Mutations in an antibody Fv designed against phosphoribosyl-ATP pyrophosphatase

The target was phosphoribosyl-ATP pyrophosphatase: MKNFETLFAELSEKAATRPAGSRTVAELESGVHGIGKKVVEEAAEVWMAAEYESDEAAAEEISQLLYHLQVLMLAKGLTLEDVYKHL

The starting Fv, numbered sequentially along each chain, was: VH: QVQLVQSGAEVKKPGSSVKVSCKASGGITFGLGVSWVRQAPGQGLEYLGWINLDNGETKYNEKFKGRVTITADKSTSTAYMELSSLRSEDTAVYYCARLFYRRRYGRYFIGYWGQGTMVTVSS VL: DVVMTQSPLSLPVTLGQPASISCRSSQSLLDSNGSTFLYWFQQRPGQSPRRLIYKVSKRFSGVPDRFSGSGSGTDFTLKISRVEAEDVGVYYCMQNLEHPFTFGQGTKLEIK

Here is the predicted structure of the unmutated complex.
């Protein structure tokens, strides 16, 4: 089962190798502004699903928000430790 | 939870108008809307239309276009439904329901319902 | 407009037994992205409608797991695995694929 750490390793590899047709690479190339817009949009989806739908829908949207947060981390050059030390 | 509180029952004569209010608790409008549905006594549910509380965009069931006007006051988080040229067939409970949008699906979904407002049209 | 047709319109059920309600749409409720936009509502006597199920089979928060939905295309089913006294009321299907949203006629569930 994929977790936050293994997802970050996967996305880091995509950022380094830049495979053709990668969604992650395309989002990285949109820059911090483009990635930030995706983060805000997905946070809104989390809220709608959590308040009005179901736990399963909310969990799905949370997983998508975590993905976009990791793309933002890559665009900023942040590591997992950079984030975890503030927890 | 967000609650929708509707105005009280109305008794109207044929040919007049009625305006029903629907206030969202909490006073917050974040890409949410209000839809209107009615139910005649002993009958099923019938959709009237909706309004987006943020930008005022509306959409109506063509069956009622020309007689139904849906508006909102963003400052009070209140939606209104006005039905004109009332007939006895318009006697019904009028419900508002929270409408929310899921960008992932490109679709509006219905959330919580108001308590309903009885409108009686009789001479 | 998409026409929604329910059967049966009246459904007497013995307490503790299963119940099944059918809904048929005049056109497919499947969109181009593979999702199907079919709702079920419950309206208990004297109350406002209450959401049960969206997208054919997804239960809203707080809906007991004895309620389940199934189907595809134009044919859909709501099932209650063991009917309880509080399940008495009218059940409606609705489509939210196209405007205007349209409802089935309702199915009245009663304990016999």
């Amino acid at each position: 089962m994929k977790n936050f750490e293994t997802l970050f390793a996967e996305l880091s590899e995509k950022a380094a190798t830049r495979p053709a047709g990668s969604r992650t690479v395309a989002e990285l190339e949109s820059g911090v502004h483009g990635i930030g817009k995706k983060v805000v949009e997905e946070a809104a989806e989390v809220w709608m699903a959590a308040e009005y739908e179901s736990d399963e829908a909310a969990a799905e949207e949370i997983s998508q928000l975590l993905y976009h947060l990791q793309v933002l981390m890559l665009a900023k050059g942040l590591t997992l430790e950079d984030v975890y030390k503030h927890l | 939870q967000v609650q929708l509180v509707q105005s009280g029952a109305e008794v109207k004569k044929p040919g007049s108008s009625v305006k029903v209010s629907c206030k969202a608790s909490g006073g917050i409008t974040f890409g949410l809307g209000v839809s209107w549905v009615r139910q005649a006594p002993g009958q099923g549910l019938e959709y009237l239309g909706w309004i987006n509380l943020d930008n005022g965009e509306t959409k109506y069931n063509e069956k009622f276009k020309g007689r139904v006007t849906i508006t909102a006051d963003k400052s009070t988080s209140t939606a209104y439904m006005e039905l004109s040229s009332l007939r006895s067939e318009d006697t019904a409970v009028y419900y508002c329901a929270r409408l929310f949008y899921r960008r992932r699906y490109g679709r509006y979904f219905i959330g919580y319902w108001g308590q309903g407002t009885m409108v009686t049209v009789s001479s | 407009d998409v026409v929604m047709t329910q059967s049966p319109l009246s459904l007497p059920v013995t307490l503790g037994q299963p119940a099944s309600i059918s809904c048929r749409s005049s056109q497919s409720l499947l969109d181009s992205n593979g999702s199907t936009f079919l709702y079920w509502f419950q309206q208990r006597p004297g109350q406002s409608p209450r959401r049960l199920i969206y997208k054919v089979s997804k239960r809203f928060s707080g809906v007991p797991d004895r309620f389940s939905g199934s189907g595809s295309g134009t044919d859909f089913t709501l099932k209650i695995s063991r009917v309880e006294a509080e399940d008495v009321g009218v059940y409606y299907c609705m489509q939210n694929l196209e405007h205007p949203f349209t409802f089935g006629q309702g199915t009245k569930l009663e304990i016999k």

All structures and outcomes described here were computed predictions, and no affinity was measured.

The first variant combined heavy-chain F30D and R102G with light-chain S61D, and predicted binding was reduced. Heavy-chain Arg102 had formed salt bridges with target Glu45, Glu53 and Glu61, and light-chain Ser61 had a backbone hydrogen bond to Glu53. The variant could not be placed reliably, but removing positive charge and adding negative charge probably suited this acidic surface poorly.

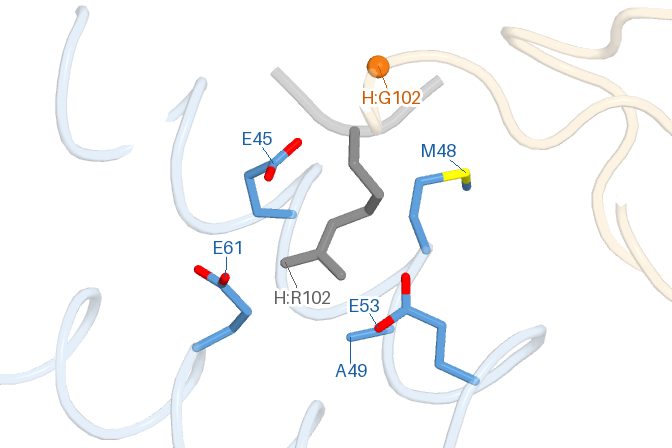
Heavy-chain R102G, overlaid on the earlier pose near target Glu45, Glu53 and Glu61, with the old side chain gray, the new residue orange and the target blue. Here and below, any dashes link polar atoms that lie close in one sampled model; the text goes by what most predictions agree on, which may be fewer bonds.

Heavy-chain R98S left predicted binding unchanged. Arginine had rested against target Tyr52, which serine only grazed. Heavy-chain Val2 now met that ring, perhaps compensating. The starting design remained the incumbent.

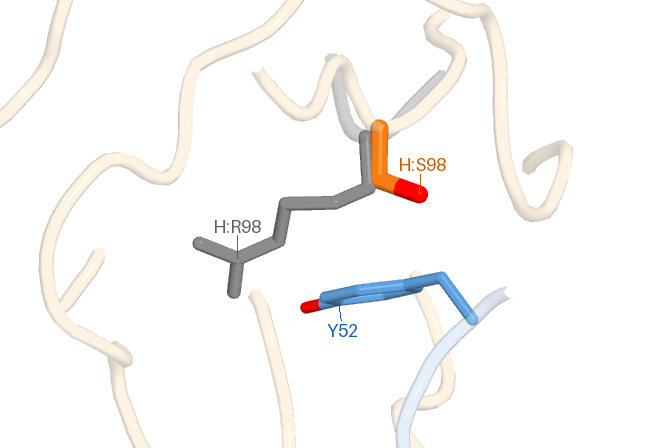
Heavy-chain R98S beside target Tyr52.

Heavy-chain R103H and R104Y with light-chain S61R gave a predicted loss. Heavy-chain Arg103 had lain against target Glu41, while its neighbour Arg104 paired with target Glu42 and Glu61. Losing those charge pairs was a plausible cause, although the new pose was too uncertain to interpret.

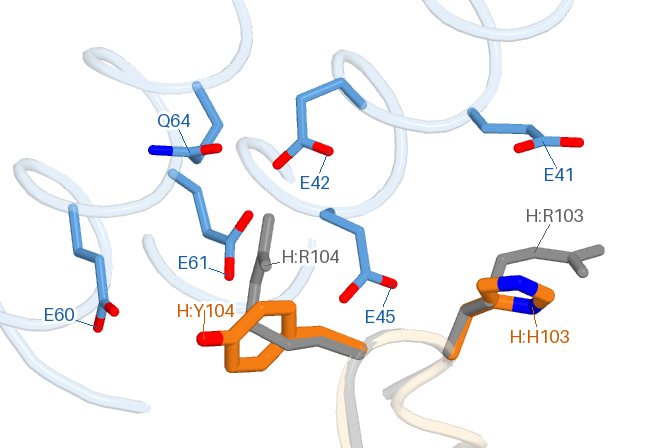
Heavy-chain R103H and R104Y, overlaid on the earlier pose near target Glu41, Glu42 and Glu61.

Pairing heavy-chain R102Y with light-chain Y54Q was predicted to weaken binding. Both original residues had engaged target Glu53, the arginine by a salt bridge and the tyrosine by a hydrogen bond. No dependable pose emerged, but a neutral ring could not have replaced the arginine's charge.

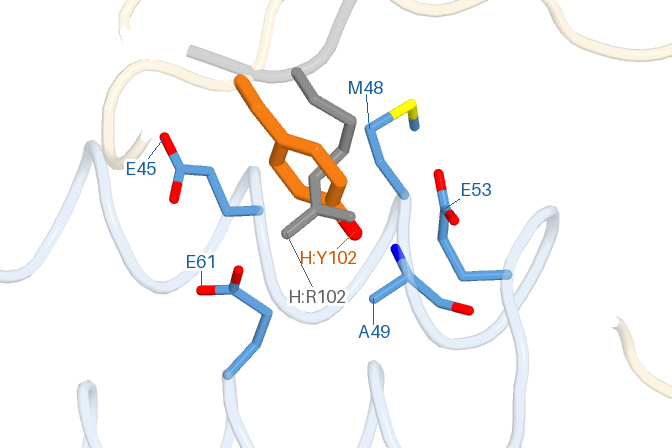
Heavy-chain R102Y near target Glu45, Glu53 and Glu61.

Heavy-chain L53Y and F100Y with light-chain F60H produced a large predicted gain, and this variant became the incumbent. Heavy-chain Tyr100 kept the ring's contacts with target Met48, Tyr52 and Glu53 and added a hydrogen bond to Glu53. Light-chain His60 traded packing for a hydrogen bond to the backbone of target Tyr52. Heavy-chain position 53 made no lasting contact before or after. The new hydrogen bonds may have helped, but no mutation could be credited alone.

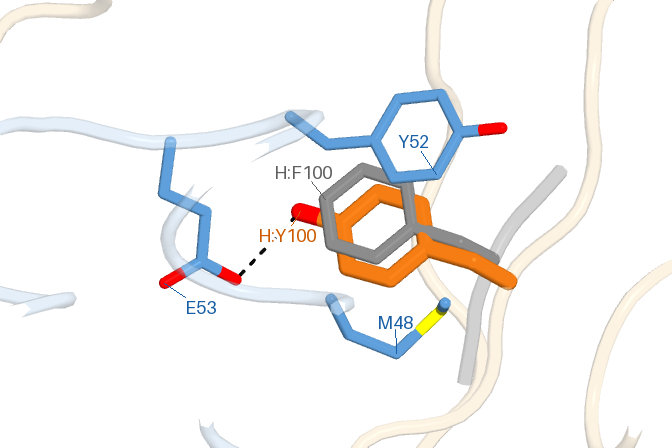
Heavy-chain F100Y with target Met48, Tyr52 and Glu53.

With heavy-chain R102K and Y112H, predicted binding was greatly reduced. Heavy-chain Tyr112 had leaned on target Tyr52 and bonded to the backbone of target Glu51. The variant's contacts were unresolved, but keeping a charge at position 102 was not enough here. Lysine lacks arginine's broad, hydrogen-bonding guanidinium group, and histidine lacks tyrosine's reach, so either could have mattered.

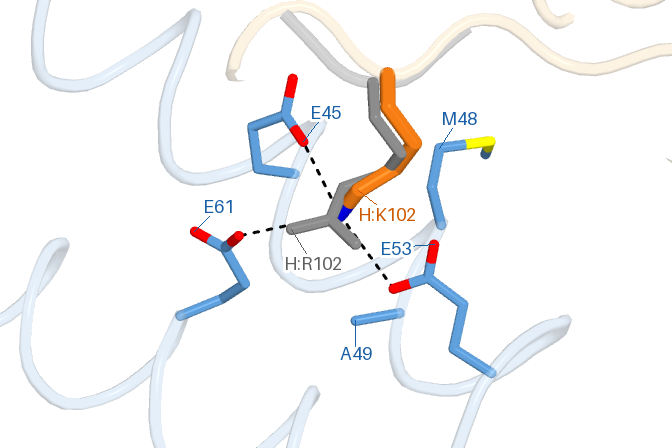
Heavy-chain R102K near target Glu45, Glu53 and Glu61.

Heavy-chain R103F made no appreciable difference to predicted binding and was not retained. Phenylalanine gave up a salt bridge to target Glu41 but lay against both Glu41 and Glu45, and its backbone still bonded to Glu45. The added packing may have offset the lost charge.

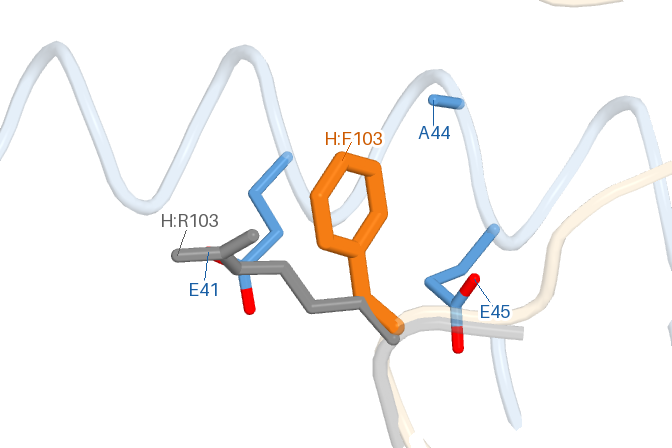
Heavy-chain R103F with target Glu41, Ala44 and Glu45.

A large predicted loss followed heavy-chain Y100R with light-chain Y54E. Both tyrosines had touched target Glu53 and hydrogen-bonded to it. The model did not settle on a pose, so repulsion between the new glutamate and Glu53 remained only a possible further cause.

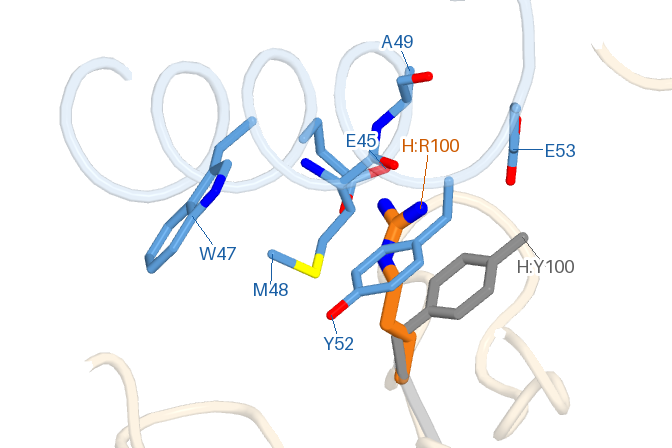
Heavy-chain Y100R, overlaid on the earlier pose near target Met48, Tyr52 and Glu53.

Heavy-chain Y100F and R104K with light-chain Y54F reduced predicted binding. Both rings stayed against target Glu53 but, lacking hydroxyls, lost their hydrogen bonds to it. Heavy-chain Lys104 paired with target Glu60 and Glu61 instead of Glu42 and Glu61. Any of these conservative changes could have contributed.

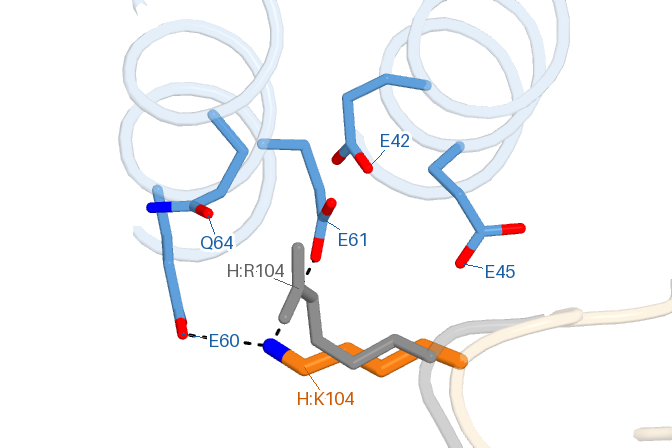
Heavy-chain R104K near target Glu42, Glu60 and Glu61.

Heavy-chain R104G was predicted to weaken binding sharply. The backbone hydrogen bond to target Glu45 survived, but the salt bridges to Glu42 and Glu61 disappeared. As a single mutation, it pointed to the arginine side chain as an anchor.

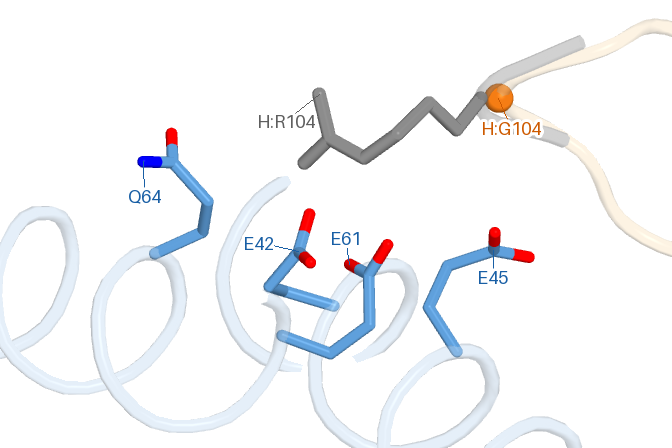
Heavy-chain R104G near target Glu42, Glu45 and Glu61.

Combining heavy-chain R98L and R103F improved predicted binding, and both were carried forward. Leucine stayed against target Tyr52 without arginine's hydrogen bond, and phenylalanine again covered target Glu41 and Glu45. Because R103F alone had been neutral, the gain seemed to depend on R98L or on the pairing, though the contacts did not clearly explain it.

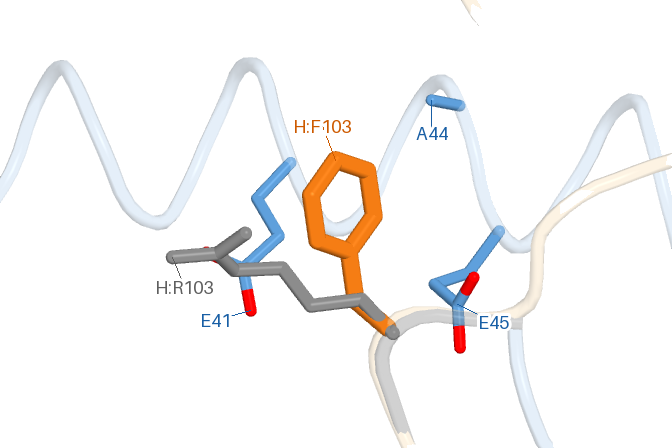
Heavy-chain R103F beside target Glu41, Ala44 and Glu45.

Light-chain H60L was predicted to strengthen binding and joined the incumbent. Leucine exchanged the hydrogen bond to the backbone of target Tyr52 for packing against target Glu53. Nearby, light-chain Tyr54 shifted its hydrogen bond from target Ser54 to Glu53, while the light-chain Ser61 side chain lost one to the Glu53 backbone. A better fit around that glutamate was a plausible explanation.

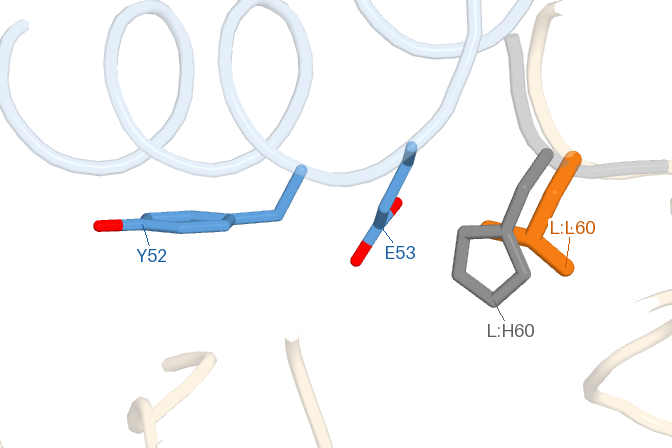
Light-chain H60L with target Tyr52 and Glu53.

Heavy-chain R104Y brought a large predicted loss. Like glycine, tyrosine kept the backbone bond to target Glu45 and forfeited the salt bridges to Glu42 and Glu61. Bulk was apparently no substitute for positive charge.

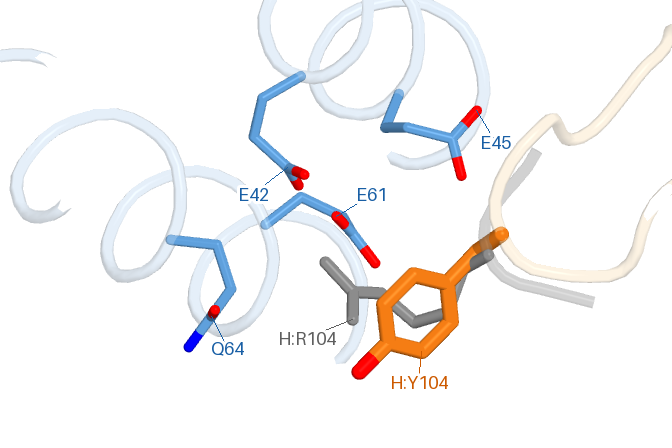
Heavy-chain R104Y near target Glu42, Glu45 and Glu61.

Predicted binding was unchanged by heavy-chain F30R, G31L and N55D, so the incumbent stood. Heavy-chain Phe30 had rested on target Ala44 and Trp47, whereas arginine found no stable partner. The new leucine met target Ala44 and Met48, perhaps replacing one nonpolar contact with another. Heavy-chain position 55 stayed unengaged.

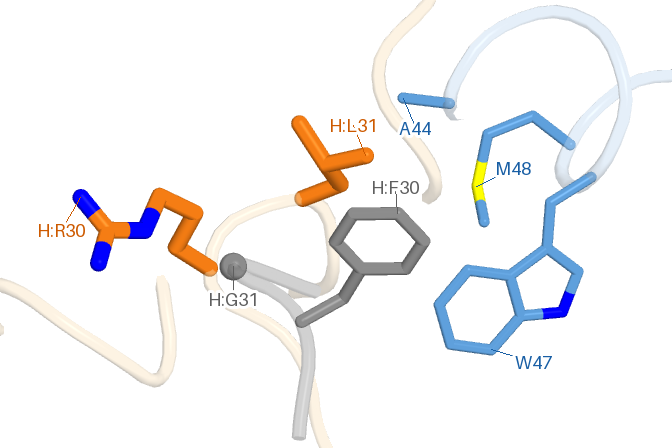
Heavy-chain F30R and G31L near target Ala44, Trp47 and Met48.

Heavy-chain Y100R on its own greatly reduced predicted binding. The arginine formed salt bridges with target Glu45 and Glu53 but abandoned target Met48 and Tyr52, and heavy-chain Arg102 lost its own bridge to Glu53. Even on this acidic surface, the extra charge seemed to compete with a neighbour while sacrificing useful aromatic packing.

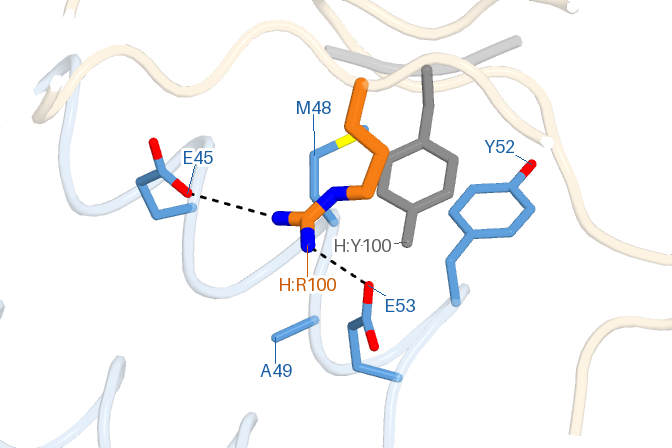
Heavy-chain Y100R with target Glu45, Met48, Tyr52 and Glu53.

Heavy-chain F30R with L98R had no clear effect on predicted binding and was set aside. Position 30 again lost target Ala44 and Trp47, while the restored arginine at 98 regained its hydrogen bond to target Tyr52. This cautioned against crediting leucine alone for the earlier gain.

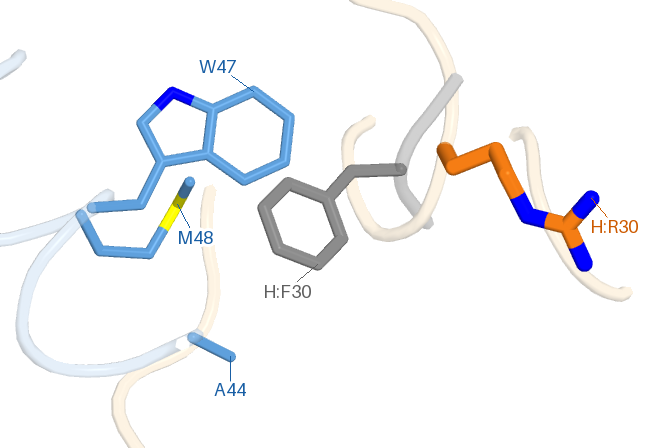
Heavy-chain F30R near target Ala44, Trp47 and Met48.

Heavy-chain F30R, G31L and N52D left predicted binding level with the incumbent and were not kept. Leucine again reached target Ala44 and Met48 as the phenylalanine contacts vanished, and heavy-chain position 52 had no persistent partner in either form.

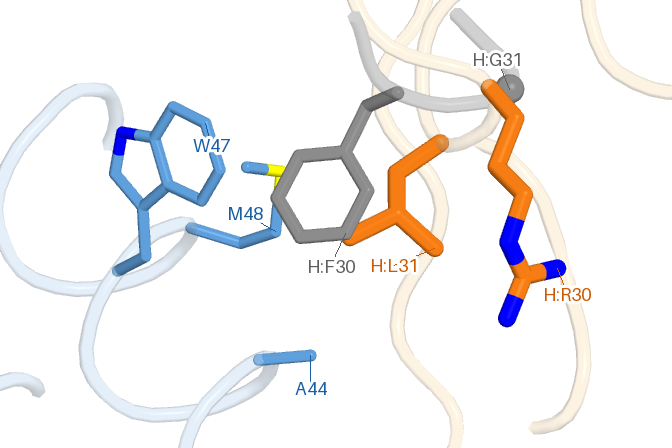
Heavy-chain F30R and G31L beside target Ala44, Trp47 and Met48.

The best design overall carried heavy-chain L53Y, R98L, F100Y and R103F with light-chain F60L. It showed a large predicted gain over the start, with an interface modelled at moderate confidence. Its sequence was: VH: QVQLVQSGAEVKKPGSSVKVSCKASGGITFGLGVSWVRQAPGQGLEYLGWINYDNGETKYNEKFKGRVTITADKSTSTAYMELSSLRSEDTAVYYCALLYYRFRYGRYFIGYWGQGTMVTVSS VL: DVVMTQSPLSLPVTLGQPASISCRSSQSLLDSNGSTFLYWFQQRPGQSPRRLIYKVSKRLSGVPDRFSGSGSGTDFTLKISRVEAEDVGVYYCMQNLEHPFTFGQGTKLEIK

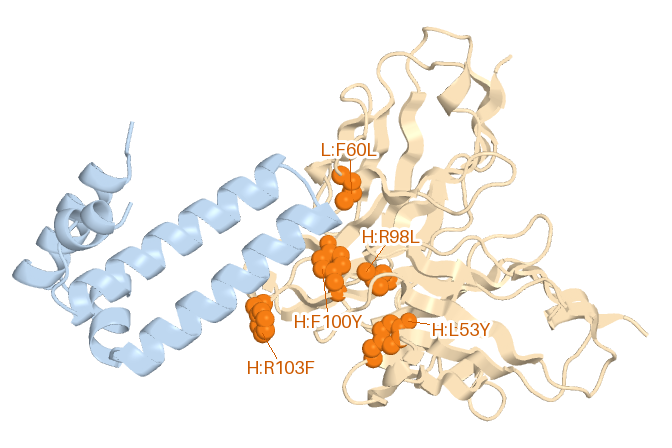
The final complex, with the target pale blue, the binder pale orange and side chains that differ from the start as orange spheres.

The predictions favored a binder that met the target's helical glutamates with well-placed arginines: heavy-chain Arg104 for Glu42 and Glu61, and heavy-chain Arg102 for Glu45, Glu53 and Glu61, although Arg102 was only ever mutated in combination. Around target Met48, Tyr52 and Glu53, they favored an aromatic ring at heavy-chain 100, probably best as tyrosine, and leucine over histidine at light-chain 60. Combined mutations also supported, less directly, the hydrogen-bonding tyrosines at light-chain 54 and heavy-chain 112. Heavy-chain positions 30, 98 and 103 were more tolerant, with leucine at 98 and phenylalanine at 103 beneficial together. The predictions disfavored removing either anchoring arginine, replacing the ring at heavy-chain 100 with arginine and, more tentatively, placing acidic residues near target Glu53.